User: A phenylalanine stands out as the only aromatic residue in this binding site. The target is an Lrp/AsnC family transcriptional regulator from Burkholderiaceae, possibly just one domain of it, and the binder is a 91-residue helical minibinder.

Target: MQASQTQIDAFNSLSTKEISDTQKRIVETFGGDLRLTFTREEIAARVSLKVATVCGRVNELVKAGVLAGRGDTKRPGHRNKEQLIGLPVEVAA

Starting binder: QLSRLQYVGITLNMQVAMRRVRRIGEEEDEDGEEELRLQLRVLARYERKIRRFPDAEDRRNAEALARAFREALRSVLAAVKRRRRRRRRRR

This is the structural model for those sequences.
């Protein structure tokens, strides 16, 4: 048997109160695509927010396991490697 | 609390992933089966985490969503496999 439609609808309603709009927009920019990765700067550009704002939200999402570090990249013109962020494909126990 | 964000985030991740899975079923993407199998592995890990969630109502709600997501994954995977079998005929 499947979950009732009422349970699914109630769940959808609950999730908006306990996650910020910015956090939700960041998660949704990945579109459920397990292969996409972005730096924090790339995420900021995609959601049209300041990098500083996005960094804080991404840090919260990574700490919660909603997003995960997916390696590093060195971008042209940048002195340091930047962490790639994506959906968790491995979840710690 | 981090535990509340974990709950909401896992459930949001499943909702967004379910929408993508349905889109894969509607599109003729040759790599769709590989992605669906990866989604199944990720869902299994979410299911293990959900079972440990301390609040019973949150756990029940997340389990219901996970059941819906697994059902969608199985249905779309079967449809994608049927399309691949049709394409293997001479063309």
């Amino acid at each position: 048997m499947q979950a009732s439609q009422t349970q699914i609808d109630a769940f959808n309603s609950l999730s908006t109160k306990e996650i910020s709009d910015t956090q939700k927009r960041i998660v949704e920019t990945f579109g459920g695509d397990l292969r996409l990765t972005f730096t924090r700067e790339e995420i900021a550009a995609r959601v049209s927010l300041k990098v500083a704002t996005v960094c804080g939200r991404v840090n919260e999402l990574v700490k919660a396991g909603v997003l995960a570090g997916r390696g590093d990249t060195k971008r042209p013109g940048h002195r340091n490697k930047e962490q790639l962020i994506g959906l968790p494909v491995e979840v710690a126990a | 609390q981090l535990s509340r964000l974990q709950y909401v985030g896992i459930t949001l991740n499943m909702q967004v992933a379910m929408r993508r899975v349905r889109r894969i079923g509607e599109e003729e993407d040759e790599d769709g089966e590989e992605e669906l199998r990866l989604q199944l592995r990720v869902l299994a890990r979410y299911e293990r985490k959900i079972r440990r969630f301390p609040d019973a109502e949150d756990r029940r709600n997340a389990e219901a969503l996970a059941r819906a997501f697994r059902e969608a994954l199985r249905s779309v995977l079967a449809a994608v496999k049927r399309r691949r079998r049709r394409r293997r005929r001479r063309r």

How do the two meet?

Advisor: All structures and outcomes here are computed predictions, and none is a measurement. The binder's first helix lies across target F11, that phenylalanine, along with I19, V27 and A64. Its second helix meets target loops around L34 and V89, and its third also reaches F11.

User: Binder V8, in the first helix, rests against target S15, E18 and I19. If the starting design acquires V8->A, which way does binding move?

Advisor: Upward, the prediction says, so this design becomes the current lead. Alanine still touches S15 and I19 but leaves E18, and binder R41 gains a salt bridge to target E90. A smaller side chain may let the helix sit more comfortably, and alanine also favors helices more than valine does.

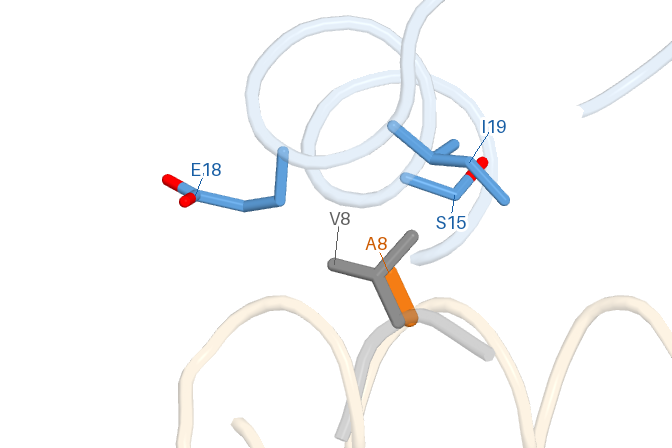
V8->A beside target S15, E18 and I19, with the old side chain gray, the new one orange and target residues blue. Each close-up shows one of several predicted models, with close polar atoms joined by dashes; only those that persist from model to model count as bonds in the text.

User: Binder E35, in the second helix, sits near target D33, another negative charge. Is E35->Y beneficial, detrimental or neutral?

Advisor: Detrimental, by a large predicted margin. Tyrosine lies against target G32 and hydrogen-bonds to its backbone, but the binder shifts position. Binder Q39 loses its own bond to that backbone, and binder R20 stops nestling against target G32 and D33. The bulky ring probably displaces useful loop contacts, and new ones at target F11 do not compensate.

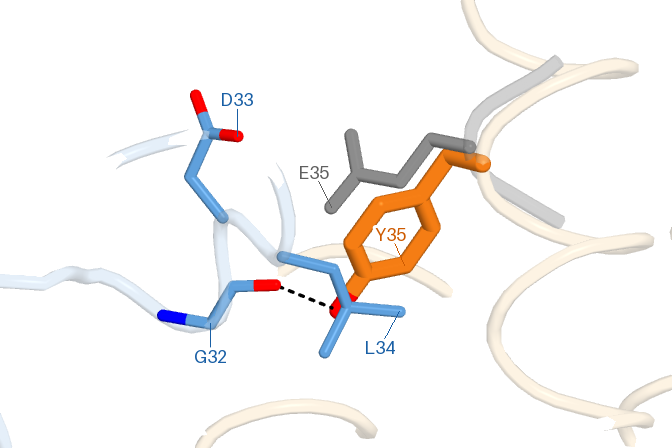
E35->Y near target G32, D33 and L34, with the old binder overlaid on the new pose.

User: Binder N13, in the first helix, hydrogen-bonds to the backbone of target V66. Briefly, how does N13->R change binding?

Advisor: It sharply erodes predicted binding. Arginine bonds to the backbone of target G65 instead and touches V66, L87 and P88. The likely lesson is that a short amide fits this backbone site precisely, and wider contact from a long, charged side chain is a poor replacement.

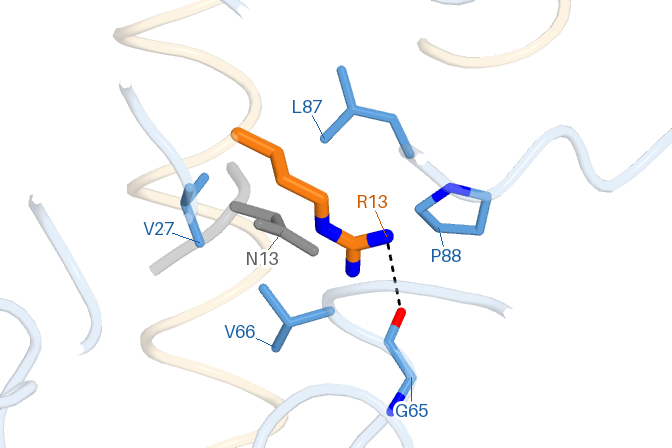
N13->R among target V27, G65, V66, L87 and P88.

User: Binder Q15, in the first helix, touches target F11 and hydrogen-bonds to target N12. Does Q15->K gain or lose affinity against the current lead?

Advisor: Neither; computed affinity is about the same, and the lead stands. Lysine finds no lasting partner, and the bridge from binder R41 to target E90 disappears. The glutamine's contacts apparently contribute little.

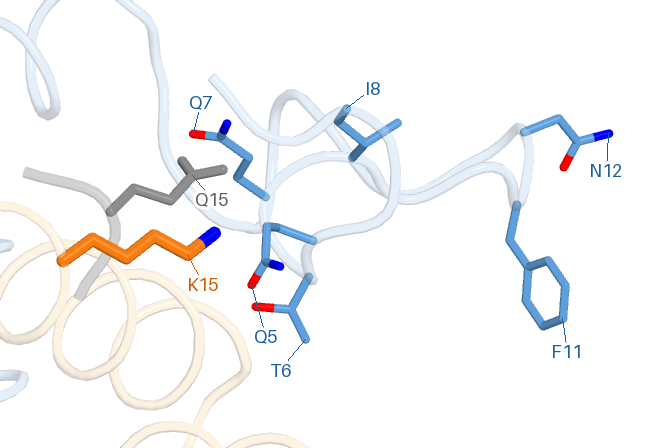
Q15->K near target Q7, I8, F11 and N12.

User: Binder R45, in the second helix, only brushes the target stretch from P88 to V91. Does R45->V make the binder stick better?

Advisor: No, it makes predicted binding worse. Valine grazes target P88, V89 and E90, and binder R41 loses its bridge to E90, although binder L2 and Q15 gain contacts. Positive charge near that target glutamate may help even without close contact, or valine may suit the helix less.

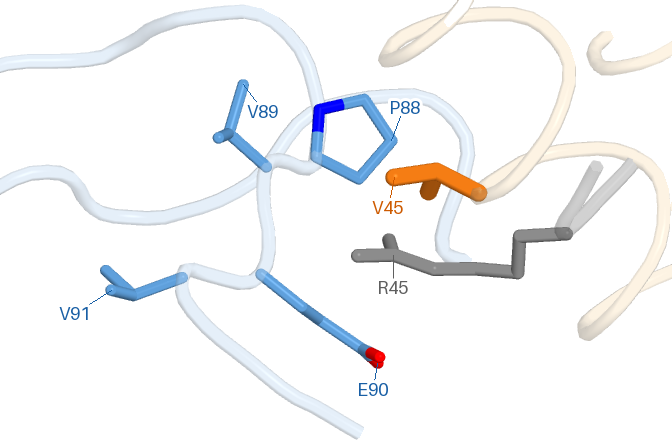
R45->V alongside target P88, V89, E90 and V91.

User: Binder N61, in the third helix, skims target Q7, A10 and F11. Does the N61->F design hold on more tightly?

Advisor: Seemingly not; its modelled grip stays similar, and it is not carried forward. The new ring settles against target F11 and binder Q6 bonds to the backbone of target A64, while binder R41 loses its salt bridge. These changes may cancel, or each may matter little.

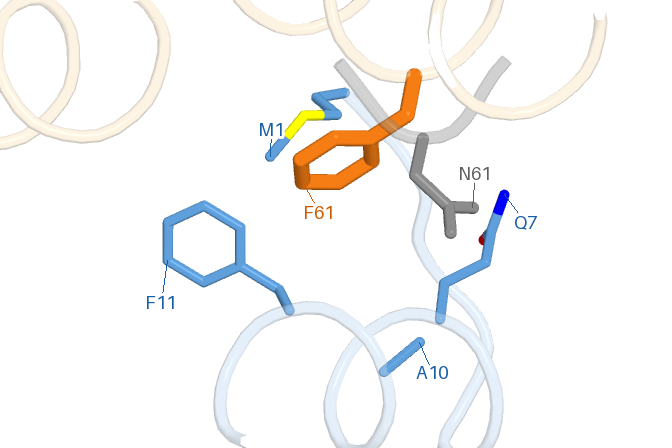
N61->F near target M1, Q7, A10 and F11.

User: Binder E35 still faces the like charge of target D33. If the current lead acquires E35->H, which way does binding move?

Advisor: Probably nowhere; the prediction stays flat. Histidine touches target D33, L34 and R35 and bonds to the L34 backbone, while binder R20 and R41 each give up a contact. Neither histidine nor tyrosine improves on glutamate, which suggests that the charge repulsion is a minor cost. The smaller histidine ring simply seems easier to accommodate.

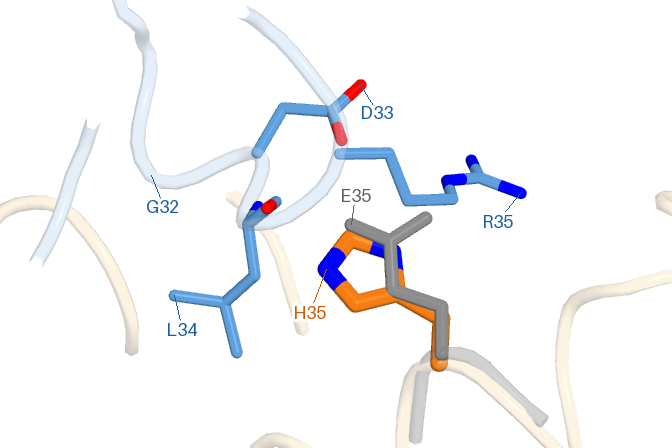
E35->H beside target G32, D33, L34 and R35.

User: Binder R20, in the first helix, lies against target G32 and forms a salt bridge with target D33. Which label fits R20->T: beneficial, detrimental or neutral?

Advisor: Detrimental, according to the prediction. Threonine bonds to the backbone of target G31, and binder E35 to that of target L34. These bonds seem not to replace arginine's reach and positive charge opposite the aspartate.

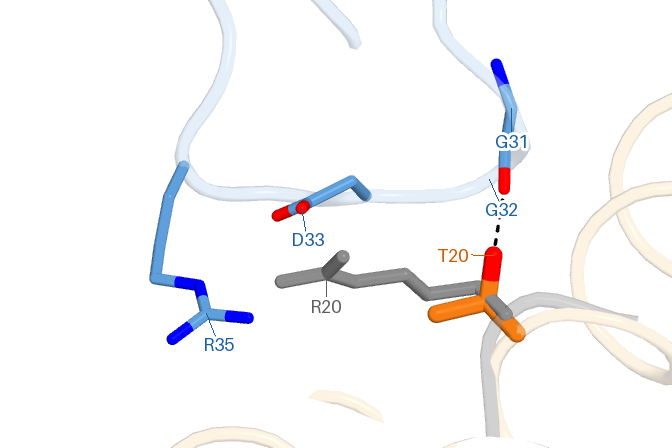
R20->T near target G31, G32, D33 and R35.

User: Binder G9, in the first helix, makes only glancing contact with target V66. What does G9->L do to binding?

Advisor: It erodes modelled binding severely. Leucine reaches target I19, Q23, L61, A64 and V66, and binder L12 and N13 add contacts, but binder L5 loses its hold on target I19 and A64. The large side chain probably crowds its neighbor out, where glycine lets the helix lie close.

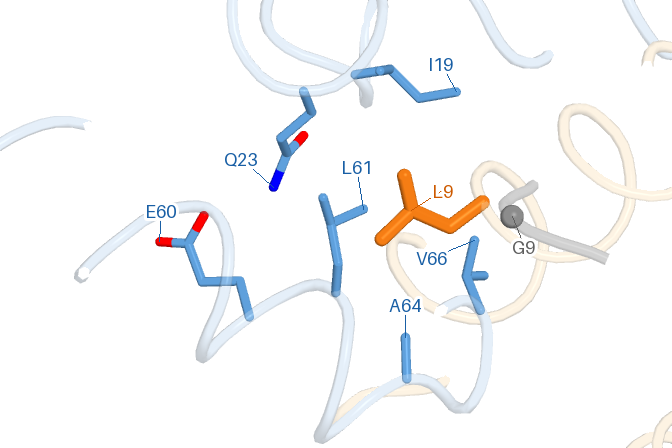
G9->L among target I19, Q23, E60, L61, A64 and V66.

User: Binder R60, in the third helix, has no consistent partner on the target. Does R60->M gain or lose affinity?

Advisor: Neither; expected affinity is conserved, and the lead is unchanged. Methionine does not engage the target either, so this position probably lies outside the working interface.

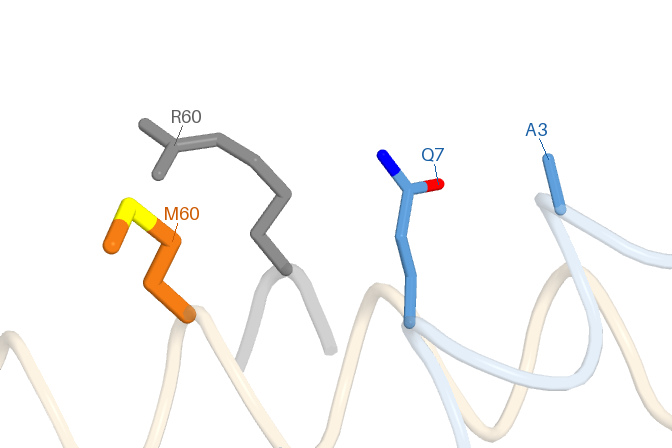
R60->M with target A3 and Q7.

User: Binder V16, in the first helix, touches target G31. Does V16->L make the binder stick better?

Advisor: Yes, it improves predicted binding, and the current lead now carries both V8->A and V16->L. Leucine keeps target G31 and extends to V27 and E28. Binder L2 picks up target K63 and A64, and binder L5 reaches target Q23, though binder R41 loses its salt bridge. The longer hydrophobic side chain plausibly covers surface that valine cannot reach.

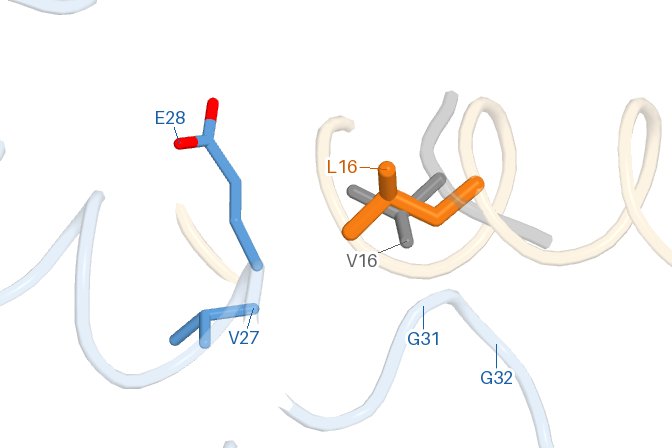
V16->L beside target V27, E28, G31 and G32.

User: In this lead, binder N13 still bonds to the backbone of target V66. Does N13->R on this background hold on more tightly?

Advisor: Seemingly not; its predicted grip loosens greatly. Arginine again switches to the backbone of target G65 and lies along V66, L87 and P88. Binder L2 also leaves target K63 and A64, and binder Q15 leaves target F11. The same result on both backgrounds points to a poor local fit.

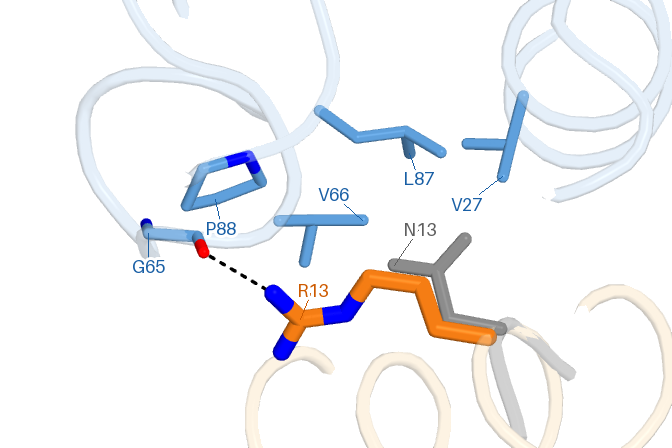
N13->R with target V27, G65, V66, L87 and P88.

User: Binder L65, in the third helix, makes no persistent target contact in the current lead. With L65->A, which way does binding move?

Advisor: Downward, in the prediction. Alanine touches target F11 and L14 as the binder repositions. Binder A8 and T11 gain contact with target T16, but T11 leaves target F11 and binder L2 leaves target K63 and A64. Leucine may support the arrangement of the binder's own helices, though the interface contacts cannot establish that.

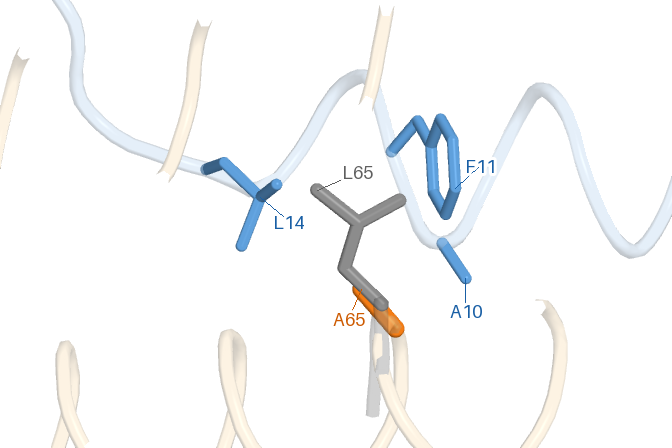
L65->A near target A10, F11 and L14, with the old binder overlaid on the new pose.

User: Binder L16 covers target V27, E28 and G31. Choose a label for L16->Q: beneficial, detrimental or neutral.

Advisor: Detrimental, as modelled. Glutamine keeps E28 and G31 but loses V27, and a salt bridge from binder R48 to target E90 also goes. A polar amide is probably a poorer partner than leucine for the target's valine.

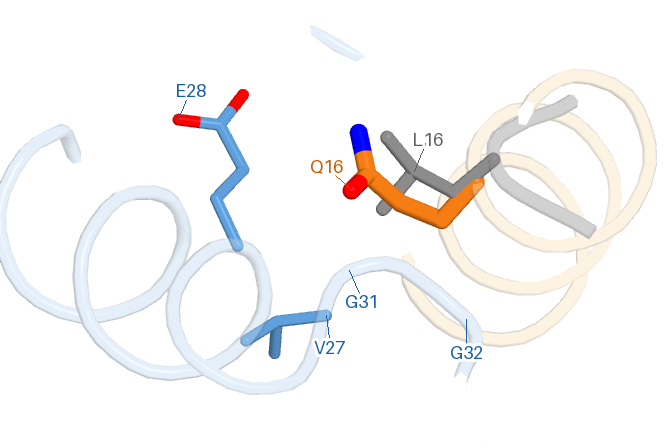
L16->Q beside target V27, E28, G31 and G32.

User: Starting from that same leucine against target V27, E28 and G31, how does L16->K change binding?

Advisor: It weakens predicted binding. Lysine touches E28 and G31 and even forms a salt bridge with E28, but it too misses V27. Binder T11 and Q15 come off target F11, and binder L2 off target K63. Of the residues tried here, only leucine reaches V27, so that hydrophobic contact appears to be worth more than the charge pair.

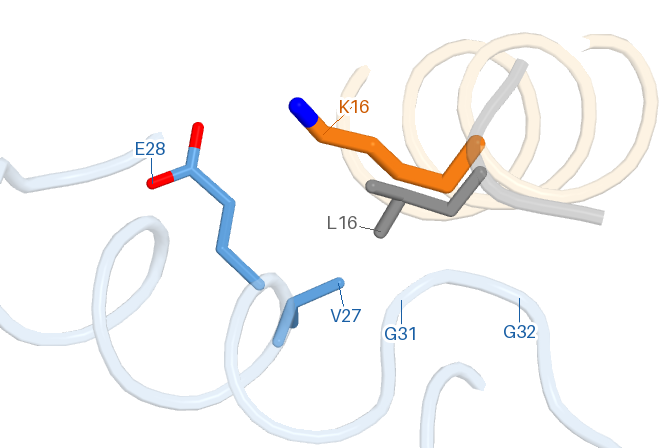
L16->K beside target V27, E28, G31 and G32.

User: Binder D31, in the second helix, forms a salt bridge with target R35. Does D31->G gain or lose affinity?

Advisor: Neither; computed affinity holds roughly level, and the lead stays. Glycine has no stable target contact, binder T11 and Q15 leave target F11, and binder R20 leaves target G32. The bridge seems dispensable, but the contacts do not explain why these losses cost so little.

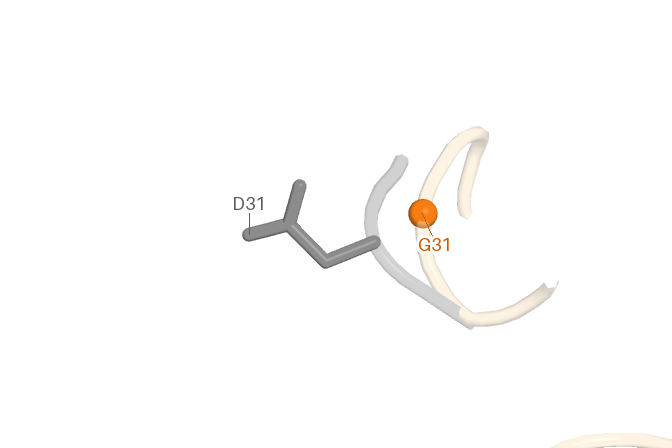
D31->G with the old binder overlaid on the new pose and no target residue near enough to draw.

User: Which design is best overall?

Advisor: The one combining V8->A and V16->L. It is predicted to bind better than the starting design, and its interface is modelled with confidence.

Final binder: QLSRLQYAGITLNMQLAMRRVRRIGEEEDEDGEEELRLQLRVLARYERKIRRFPDAEDRRNAEALARAFREALRSVLAAVKRRRRRRRRRR

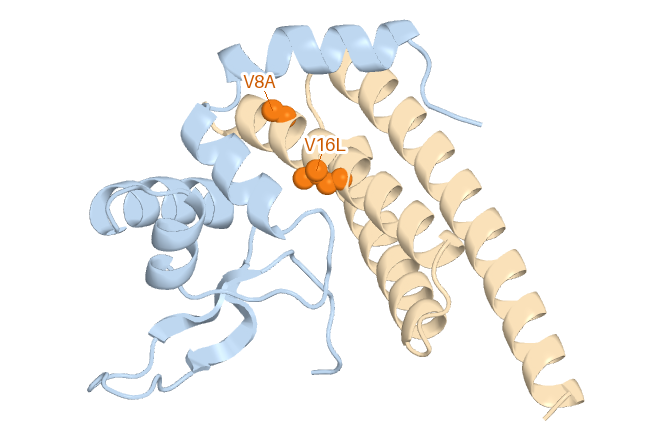
The whole final complex, with the target pale blue, the binder pale orange and the side chains from V8->A and V16->L as orange spheres.

User: What does this target want from a binder?

Advisor: The predictions favor a closely fitting first helix. That means small residues at binder positions 8 and 9, with leucines at 5, 12 and 16 covering target I19, A64 and V27. They also favor binder N13 for its bond to the target V66 backbone, and binder R20 opposite target D33. In the second helix, binder L38, Q39 and V42 surround target L34, although these, like L5 and L12, are not tested by substitution. Binder R45 and L65 are worth keeping despite little direct contact.

The predictions disfavor leucine at binder position 9, arginine at 13, polar or charged replacements such as glutamine and lysine at 16, threonine at 20 and tyrosine at 35. Several of these add contacts while displacing existing ones, so each new contact needs weighing against what the position and its neighbors give up.